# Fitting a two-helix minibinder to an HTH crp-type protein

The surface covered here runs along a long helical stretch of the target, an HTH crp-type domain-containing protein from the Microgenomates group, and extends onto a shorter helix and nearby strands and loops. It offers both hydrophobic and charged side chains. The binder has 63 residues, arranged as two helices joined by a loop.

Target sequence: MTQNSLKKIEKFFEEKKPIFLKKNEIILRPDQSPPGVFYIQKGSIKVYYITEDGEEKLHIIYAVGEFFPLTWIFKGTLKNVYYEALESSILRCAKKDEFLDFLKSDPDTLIFITTYLAGVVNIFVERVNSLEITKAYPRFVSMLLFLAERFGIKKYGKTIINIPITHKDIANSINMTRETASREFEKLKNKGLAGYEDRKIVINDLKKLERELYKNYERIPI

Starting binder: DDFFEKLINFVKSLLKELEKAQSKYDDIYKNRGDPGDAFFFFEPFDEAKEILKELLAIIKKKR

Predicted structure:
Amino acid sequence: MTQNSLKKIEKFFEEKKPIFLKKNEIILRPDQSPPGVFYIQKGSIKVYYITEDGEEKLHIIYAVGEFFPLTWIFKGTLKNVYYEALESSILRCAKKDEFLDFLKSDPDTLIFITTYLAGVVNIFVERVNSLEITKAYPRFVSMLLFLAERFGIKKYGKTIINIPITHKDIANSINMTRETASREFEKLKNKGLAGYEDRKIVINDLKKLERELYKNYERIPI
Amino acid sequence: DDFFEKLINFVKSLLKELEKAQSKYDDIYKNRGDPGDAFFFFEPFDEAKEILKELLAIIKKKR
């Protein structure tokens, strides 16, 4: 993705009125027709559904520079999900037809959308890879490594997962209970591998955390 | 031209990766038999495939 294509996307949405969301504010509910395409200028949005048993299941997290709802934009299909701000967020909203016309306008916008959709595919691929892990501890570790890849920033030799994701959110993404996720995090904390800083998960040593995945099934460590 | 063909091939490769991931997810569900695991990601795979097919159509139309 080129800087030119990124600037074109930013310019297109810059002219739209900002929508300000507070933490935990819901922008779209099940069965609600979207007023348009939402672009994330600042913050992050979690997408989830609620099962018949009342369990929350995390679908995806969208971050800065991303837009939704993708299926509605391209196919007109509505999902039975909630879109909720994880943190204070600034969104921009464009009419669907105007956004589609913009995407068709030149090759740079086609590169942008193709690269973006490749990222979405990778999110689902990596989620399946985490779910293949049957034991809770290595599954939890796998998800933390994925979150660090997507949202990690380096600070003082550590990696901060730079969204306010909770143990419940992580549990909802990999089919475990909040209590189990908290227990697995405590194990990491006791090993000195993870902690918290300003309400964000911190990974003290990313390479050591990676090695936790290999401990029980190591054949080729490199 | 060469640009559009590269994009088309890339999108086709994404569809292939997505189909492989969906198949692996289906195996996890069937082998474990847990309804709580069952449909955690089912809809996203079908939705992502539909989006990629629409993108492919747009790129082919511009070619």

Each round applies a few changes to the working design, the best one so far, and compares the two. Every structure and every gain or loss in binding described here comes from computation, and none has been checked by measurement. At the outset, the binder has no reliably predicted position on the target.

## 1. L7->Y / A21->L / Y25->T

With these three changes in the first helix, the variant scores level with the starting design. Two side chains grow and one shrinks, but the binder still finds no definite position, so there are no contacts to interpret. The starting sequence remains the working design.

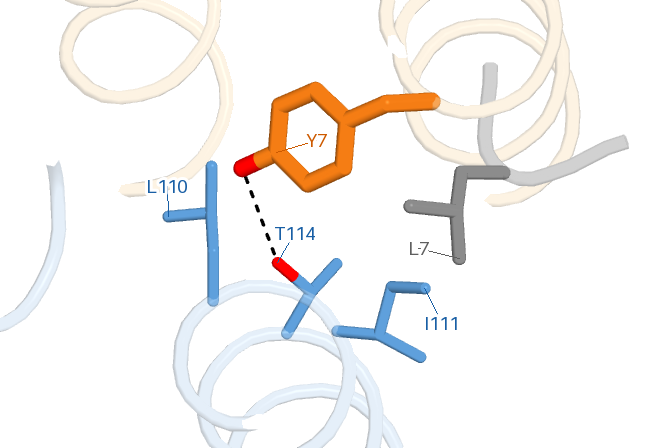
Binder change L7->Y near target L110, I111 and T114, with the old side chain in gray, the new one in orange and target residues in blue. Throughout, dashed lines are the polar contacts of just the one model drawn; the text counts only contacts that most of the models share.

## 2. L7->Q / K24->R

Predicted affinity is about the same after this pair, also in the first helix. Contacts do appear: Q7 hydrogen-bonds to target T114, while R24 lies against target V128, hydrogen-bonds to N129 and forms a salt bridge with E132. Arginine suits such polar partners, but plausible contacts bring no overall gain here, and neither change is kept.

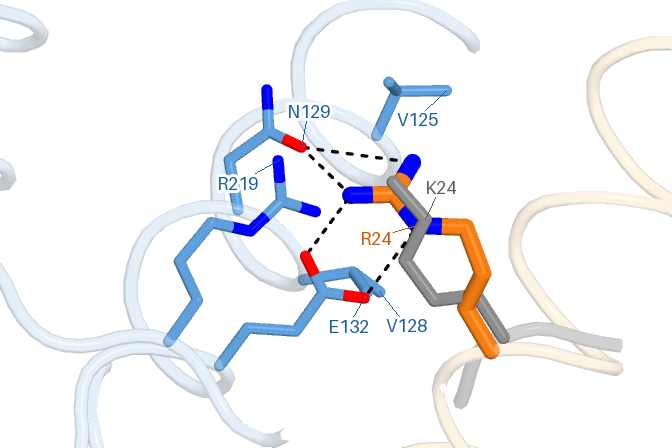
Binder change K24->R with target V125, V128, N129, E132 and R219.

## 3. F4->D / L18->F / P44->T

This variant scores below the working design. It trades an aromatic ring for a charge and enlarges a leucine in the first helix, and replaces a proline in the second. Neither version docks convincingly, so contacts cannot explain the drop. The starting sequence stays.

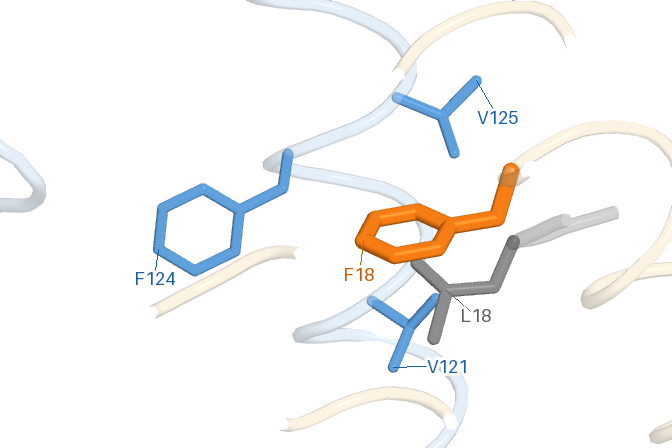
Binder change L18->F with target V121, F124 and V125.

## 4. R32->Q / E47->D

The modelled interaction gets much stronger, and the binder now has a defined position. In the second helix, D47 rests against target T71 and forms salt bridges with K75 and K79. Q32, at the end of the first helix, only grazes target E132 and T134.

An acid is a natural partner for those lysines. The original glutamate was acidic too, however, so any benefit at 47 may come from the shorter reach of aspartate. Removing the positive charge at 32 could also matter. The two changes are not tested apart, and both enter the working design.

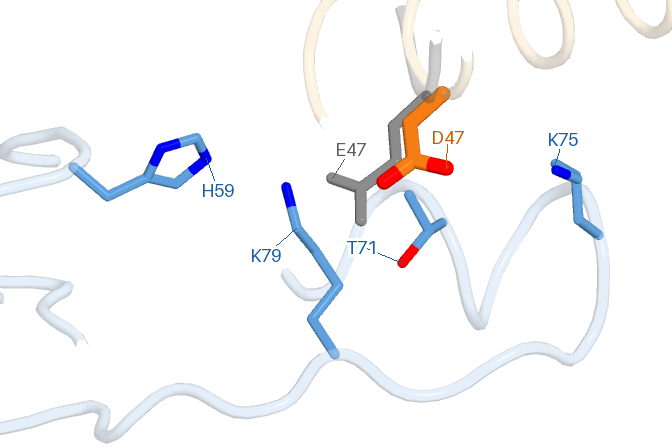
Binder change E47->D with target H59, T71, K75 and K79.

## 5. P44->S / L55->F

Predicted affinity is far higher with these two changes in the second helix. L55 reached target T114 and L117. F55 keeps those partners and adds F74, L110 and I113, suggesting that the larger ring better fills a hydrophobic pocket between target helices.

At 44, proline brushed target H59 and K79, while serine brushes K79 and F124. Serine also restores a backbone NH, which may ease the local helix geometry. Elsewhere, binder F42 gains target L70 and V120, and F45 gains F124, while the binder's loop loses contacts with target K57, I174 and N175. The credit belongs to the pair, and both are carried forward.

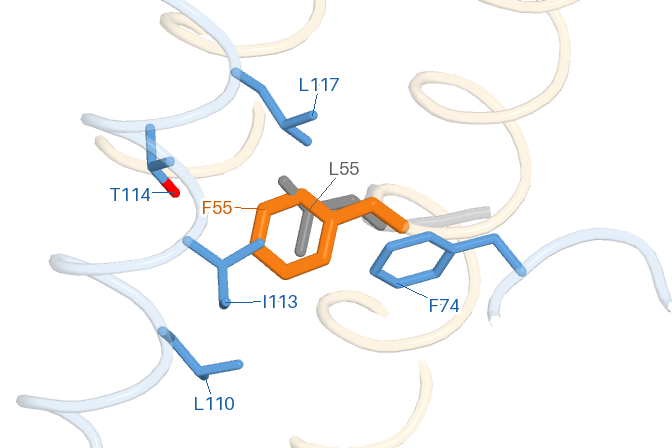
Binder change L55->F with target F74, L110, I113, T114 and L117.

## 6. I28->V / A38->D

Together, these changes are expected to hurt. In the first helix, I28 touched target L131 and E132, but the smaller valine retains only E132. In the loop, A38 skimmed target S173, and D38 skims H59 instead. Losing a hydrophobic contact while adding a charge with no firm partner could account for the decline. The working design is unchanged.

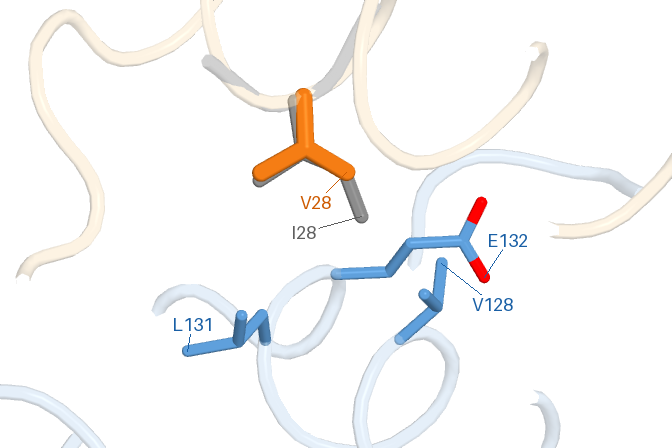
Binder change I28->V with target V128, L131 and E132.

## 7. K24->Y / A38->G / E54->D

The variant scores far below the working design and no longer has a dependable position on the target. Previously, K24 in the first helix lay against target V128 and I222, E54 in the second helix met F74, and A38 in the loop made only a glancing contact. A bulky ring, a more flexible loop or a shortened acid could each be responsible. All three are discarded.

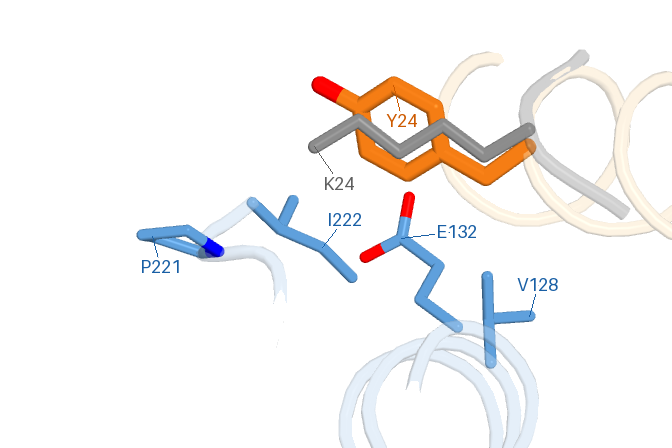
Binder change K24->Y, with the variant laid onto the earlier design's pose, beside target V128, E132, P221 and I222.

## 8. D34->E / F40->W / E50->D

The modelled interaction is essentially unchanged. Early in the second helix, F40 touched target R127, and the broader tryptophan also reaches Y49, L58 and H59. Further along, D50 keeps the contact with target K75 and adds a salt bridge to it. Loop residue 34 stays at the fringe of target N175.

Binder P35 gains a backbone hydrogen bond to target N175 but loses L131, and binder F42 loses target L70 and V120. The gains and losses may simply cancel, and the variant is not adopted.

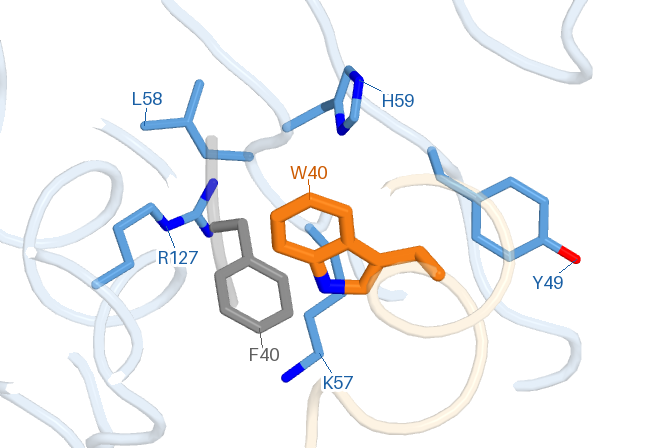
Binder change F40->W, with the old binder laid onto the new pose, beside target Y49, K57, L58, H59 and R127.

## 9. D47->Y / E50->Y

Predicted affinity is much lower when both of these second-helix acids become tyrosine. Y47 still touches target T71 and Y50 still touches K75, but the salt bridges from position 47 to target K75 and K79 disappear. Binder P35 and F42 also lose hydrophobic contacts, and new contacts from S44 and F45 do not compensate.

The likely lesson is that this lysine-bearing patch prefers negative charge to aromatic bulk, although the round cannot divide the loss between the positions. Both acids stay.

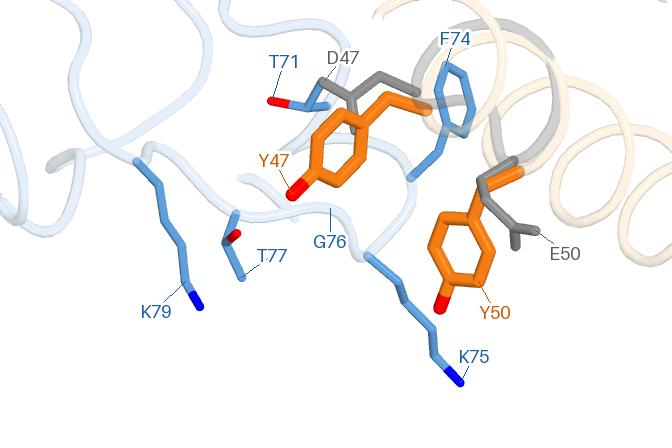
Binder changes D47->Y / E50->Y with target T71, F74, K75, G76, T77 and K79.

## 10. L14->R / F45->Y

The modelled interaction gets far weaker, and the binder's placement becomes uncertain. L14 in the first helix had rested on target A118, and F45 in the second on target F124. Both replacements bring polar groups to nonpolar partners. Burying an arginine would be particularly costly, but the tyrosine hydroxyl cannot be cleared of blame. Neither is kept.

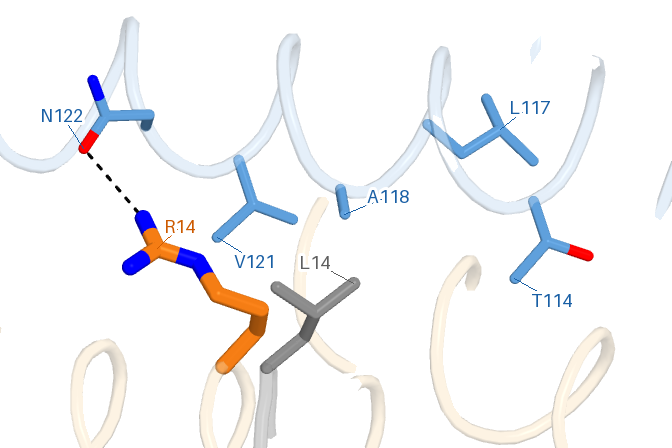
Binder change L14->R with target T114, L117, A118, V121 and N122.

## 11. L7->S / E43->M / E50->D

This combination scores below the working design. In the first helix, L7 covered target L110 and T114, whereas serine hardly reaches L110. In the second, E43 touched target I60, hydrogen-bonded to Y62 and formed a salt bridge with K79. Methionine exchanges these for contacts with target L70, T71 and F124.

D50 again bridges to target K75. Binder F3 and I59 pick up target L110, but F55 loses target F74. The smaller side chain at 7 and the missing charge at 43 are both plausible costs, and the variant is set aside.

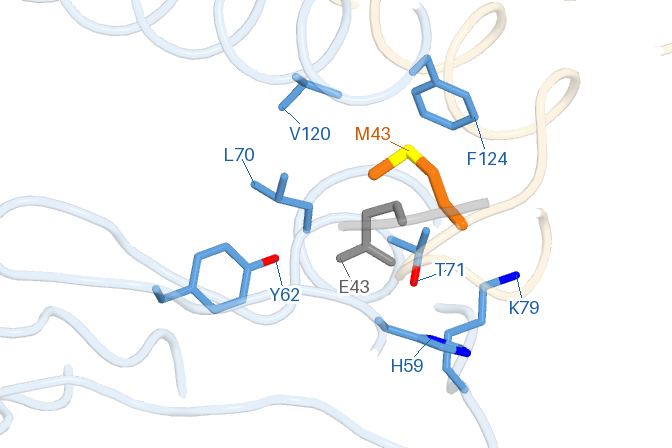
Binder change E43->M with target H59, Y62, L70, T71, K79, V120 and F124.

## 12. I28->V / A38->D / A48->L

These changes are expected to help. Round 6 tried the first two on the same working design and lost ground, so the difference comes from adding A48->L. In the second helix, alanine touched only target F124. Leucine extends to V120 and V121 as well, apparently filling spare room on the hydrophobic face of the long target helix.

The binder also shifts. V28 now reaches both target L131 and E132, D38 hydrogen-bonds to target Y49, and F40 gains target Y49, K79 and V81. Binder P35 gives up target L131, and F42 gives up L70 and V120. All three changes join the working design.

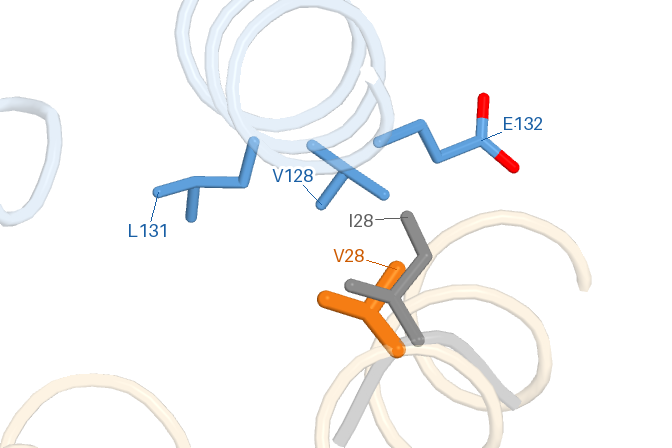
Binder change I28->V with target V128, L131 and E132.

## 13. E17->Q / D27->N / P35->K

Predicted affinity holds roughly steady. In the first helix, Q17 grazes target V121, as glutamate did, and also V125. N27 gains a faint contact with target I222, while loop position 35 has no lasting partner before or after. Binder F4 picks up target L110. The changed residues sit at the margins, which probably explains the indifference, and none is retained.

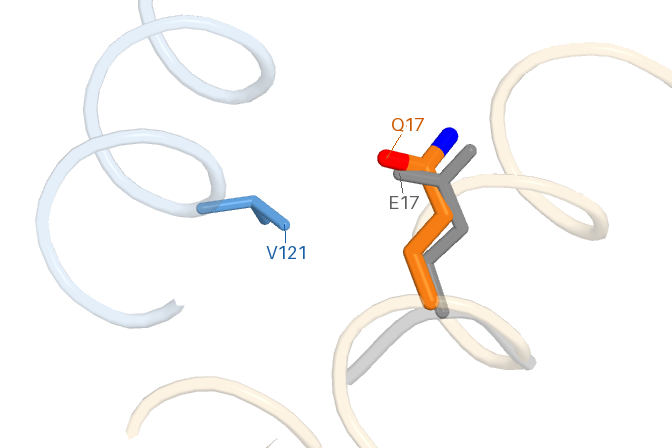
Binder change E17->Q with target V121.

## 14. F10->I / K12->E / F45->I

The variant scores on a par with the working design. In the first helix, I10 keeps target T114 but loses A118, and position 12 has no steady target contact with either charge. In the second, I45 leaves target F124 and only brushes V128.

Binder L14 gains target V121 and S44 hydrogen-bonds to target H59, while L18 loses target F124 and I58 loses F74. Smaller hydrophobic residues seem tolerable at 10 and 45, perhaps because neighbours adjust. The working design stands.

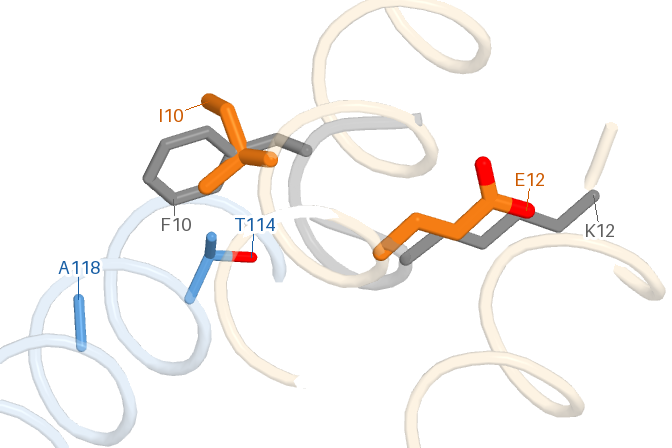
Binder changes F10->I / K12->E with target T114 and A118.

## 15. L14->F / V28->W

The modelled interaction gets weaker with these two enlargements in the first helix. F14 extends beyond target A118 to T114, L117 and V121. W28 keeps target L131 and hydrogen-bonds to its backbone, but loses E132.

Binder F42 gains target I60, yet F10 loses target A118 and F40 loses K79 and V81. The bigger rings may gain local contact at the expense of the fit elsewhere. Neither is kept.

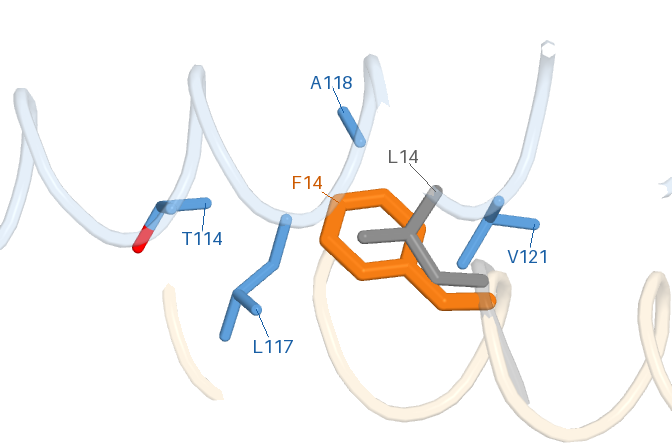
Binder change L14->F with target T114, L117, A118 and V121.

## The final design and what this target wants

The best design overall comes from round 12 and carries I28->V / R32->Q / A38->D / P44->S / E47->D / A48->L / L55->F. Its predicted affinity is far higher than that of the start, and its interface is modelled with confidence.

Final binder: DDFFEKLINFVKSLLKELEKAQSKYDDVYKNQGDPGDDFFFFESFDDLKEILKEFLAIIKKKR

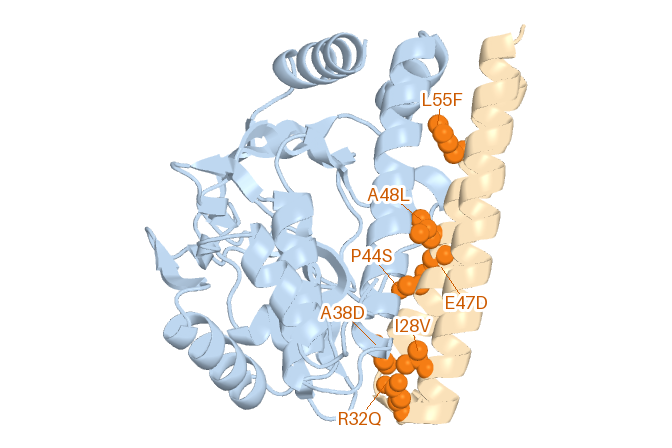
The whole final complex, with the target in pale blue, the binder in pale orange and side chains that differ from the start as orange spheres.

The predictions favor hydrophobic side chains along the long target helix. Binder F3, L7, F10, L14, L18, A21, Y25 and V28 follow it from target P107 to E132. From the binder's second helix, F41 and F45 meet target F124, L48 covers V120, V121 and F124, and I51 and F55 lie between F74 and L117. Leucine at 48 has the most direct support, while phenylalanine at 55 arrived together with serine at 44.

Beside this core, the models favor polar partners: an acid at binder 47 for target K75 and K79, with S44 hydrogen-bonding to K79 and D38 to Y49. Binder F40 adds an aromatic contact with the target's strands and adjoining loop.

The predictions argue against replacing the acids facing the target's lysines, putting polar groups into the hydrophobic contacts, or adding bulky rings at binder 14, 24 and 28, though each warning rests on changes made in combination. Extra contacts alone are not enough: the favored designs fill the hydrophobic surface while keeping their charges paired.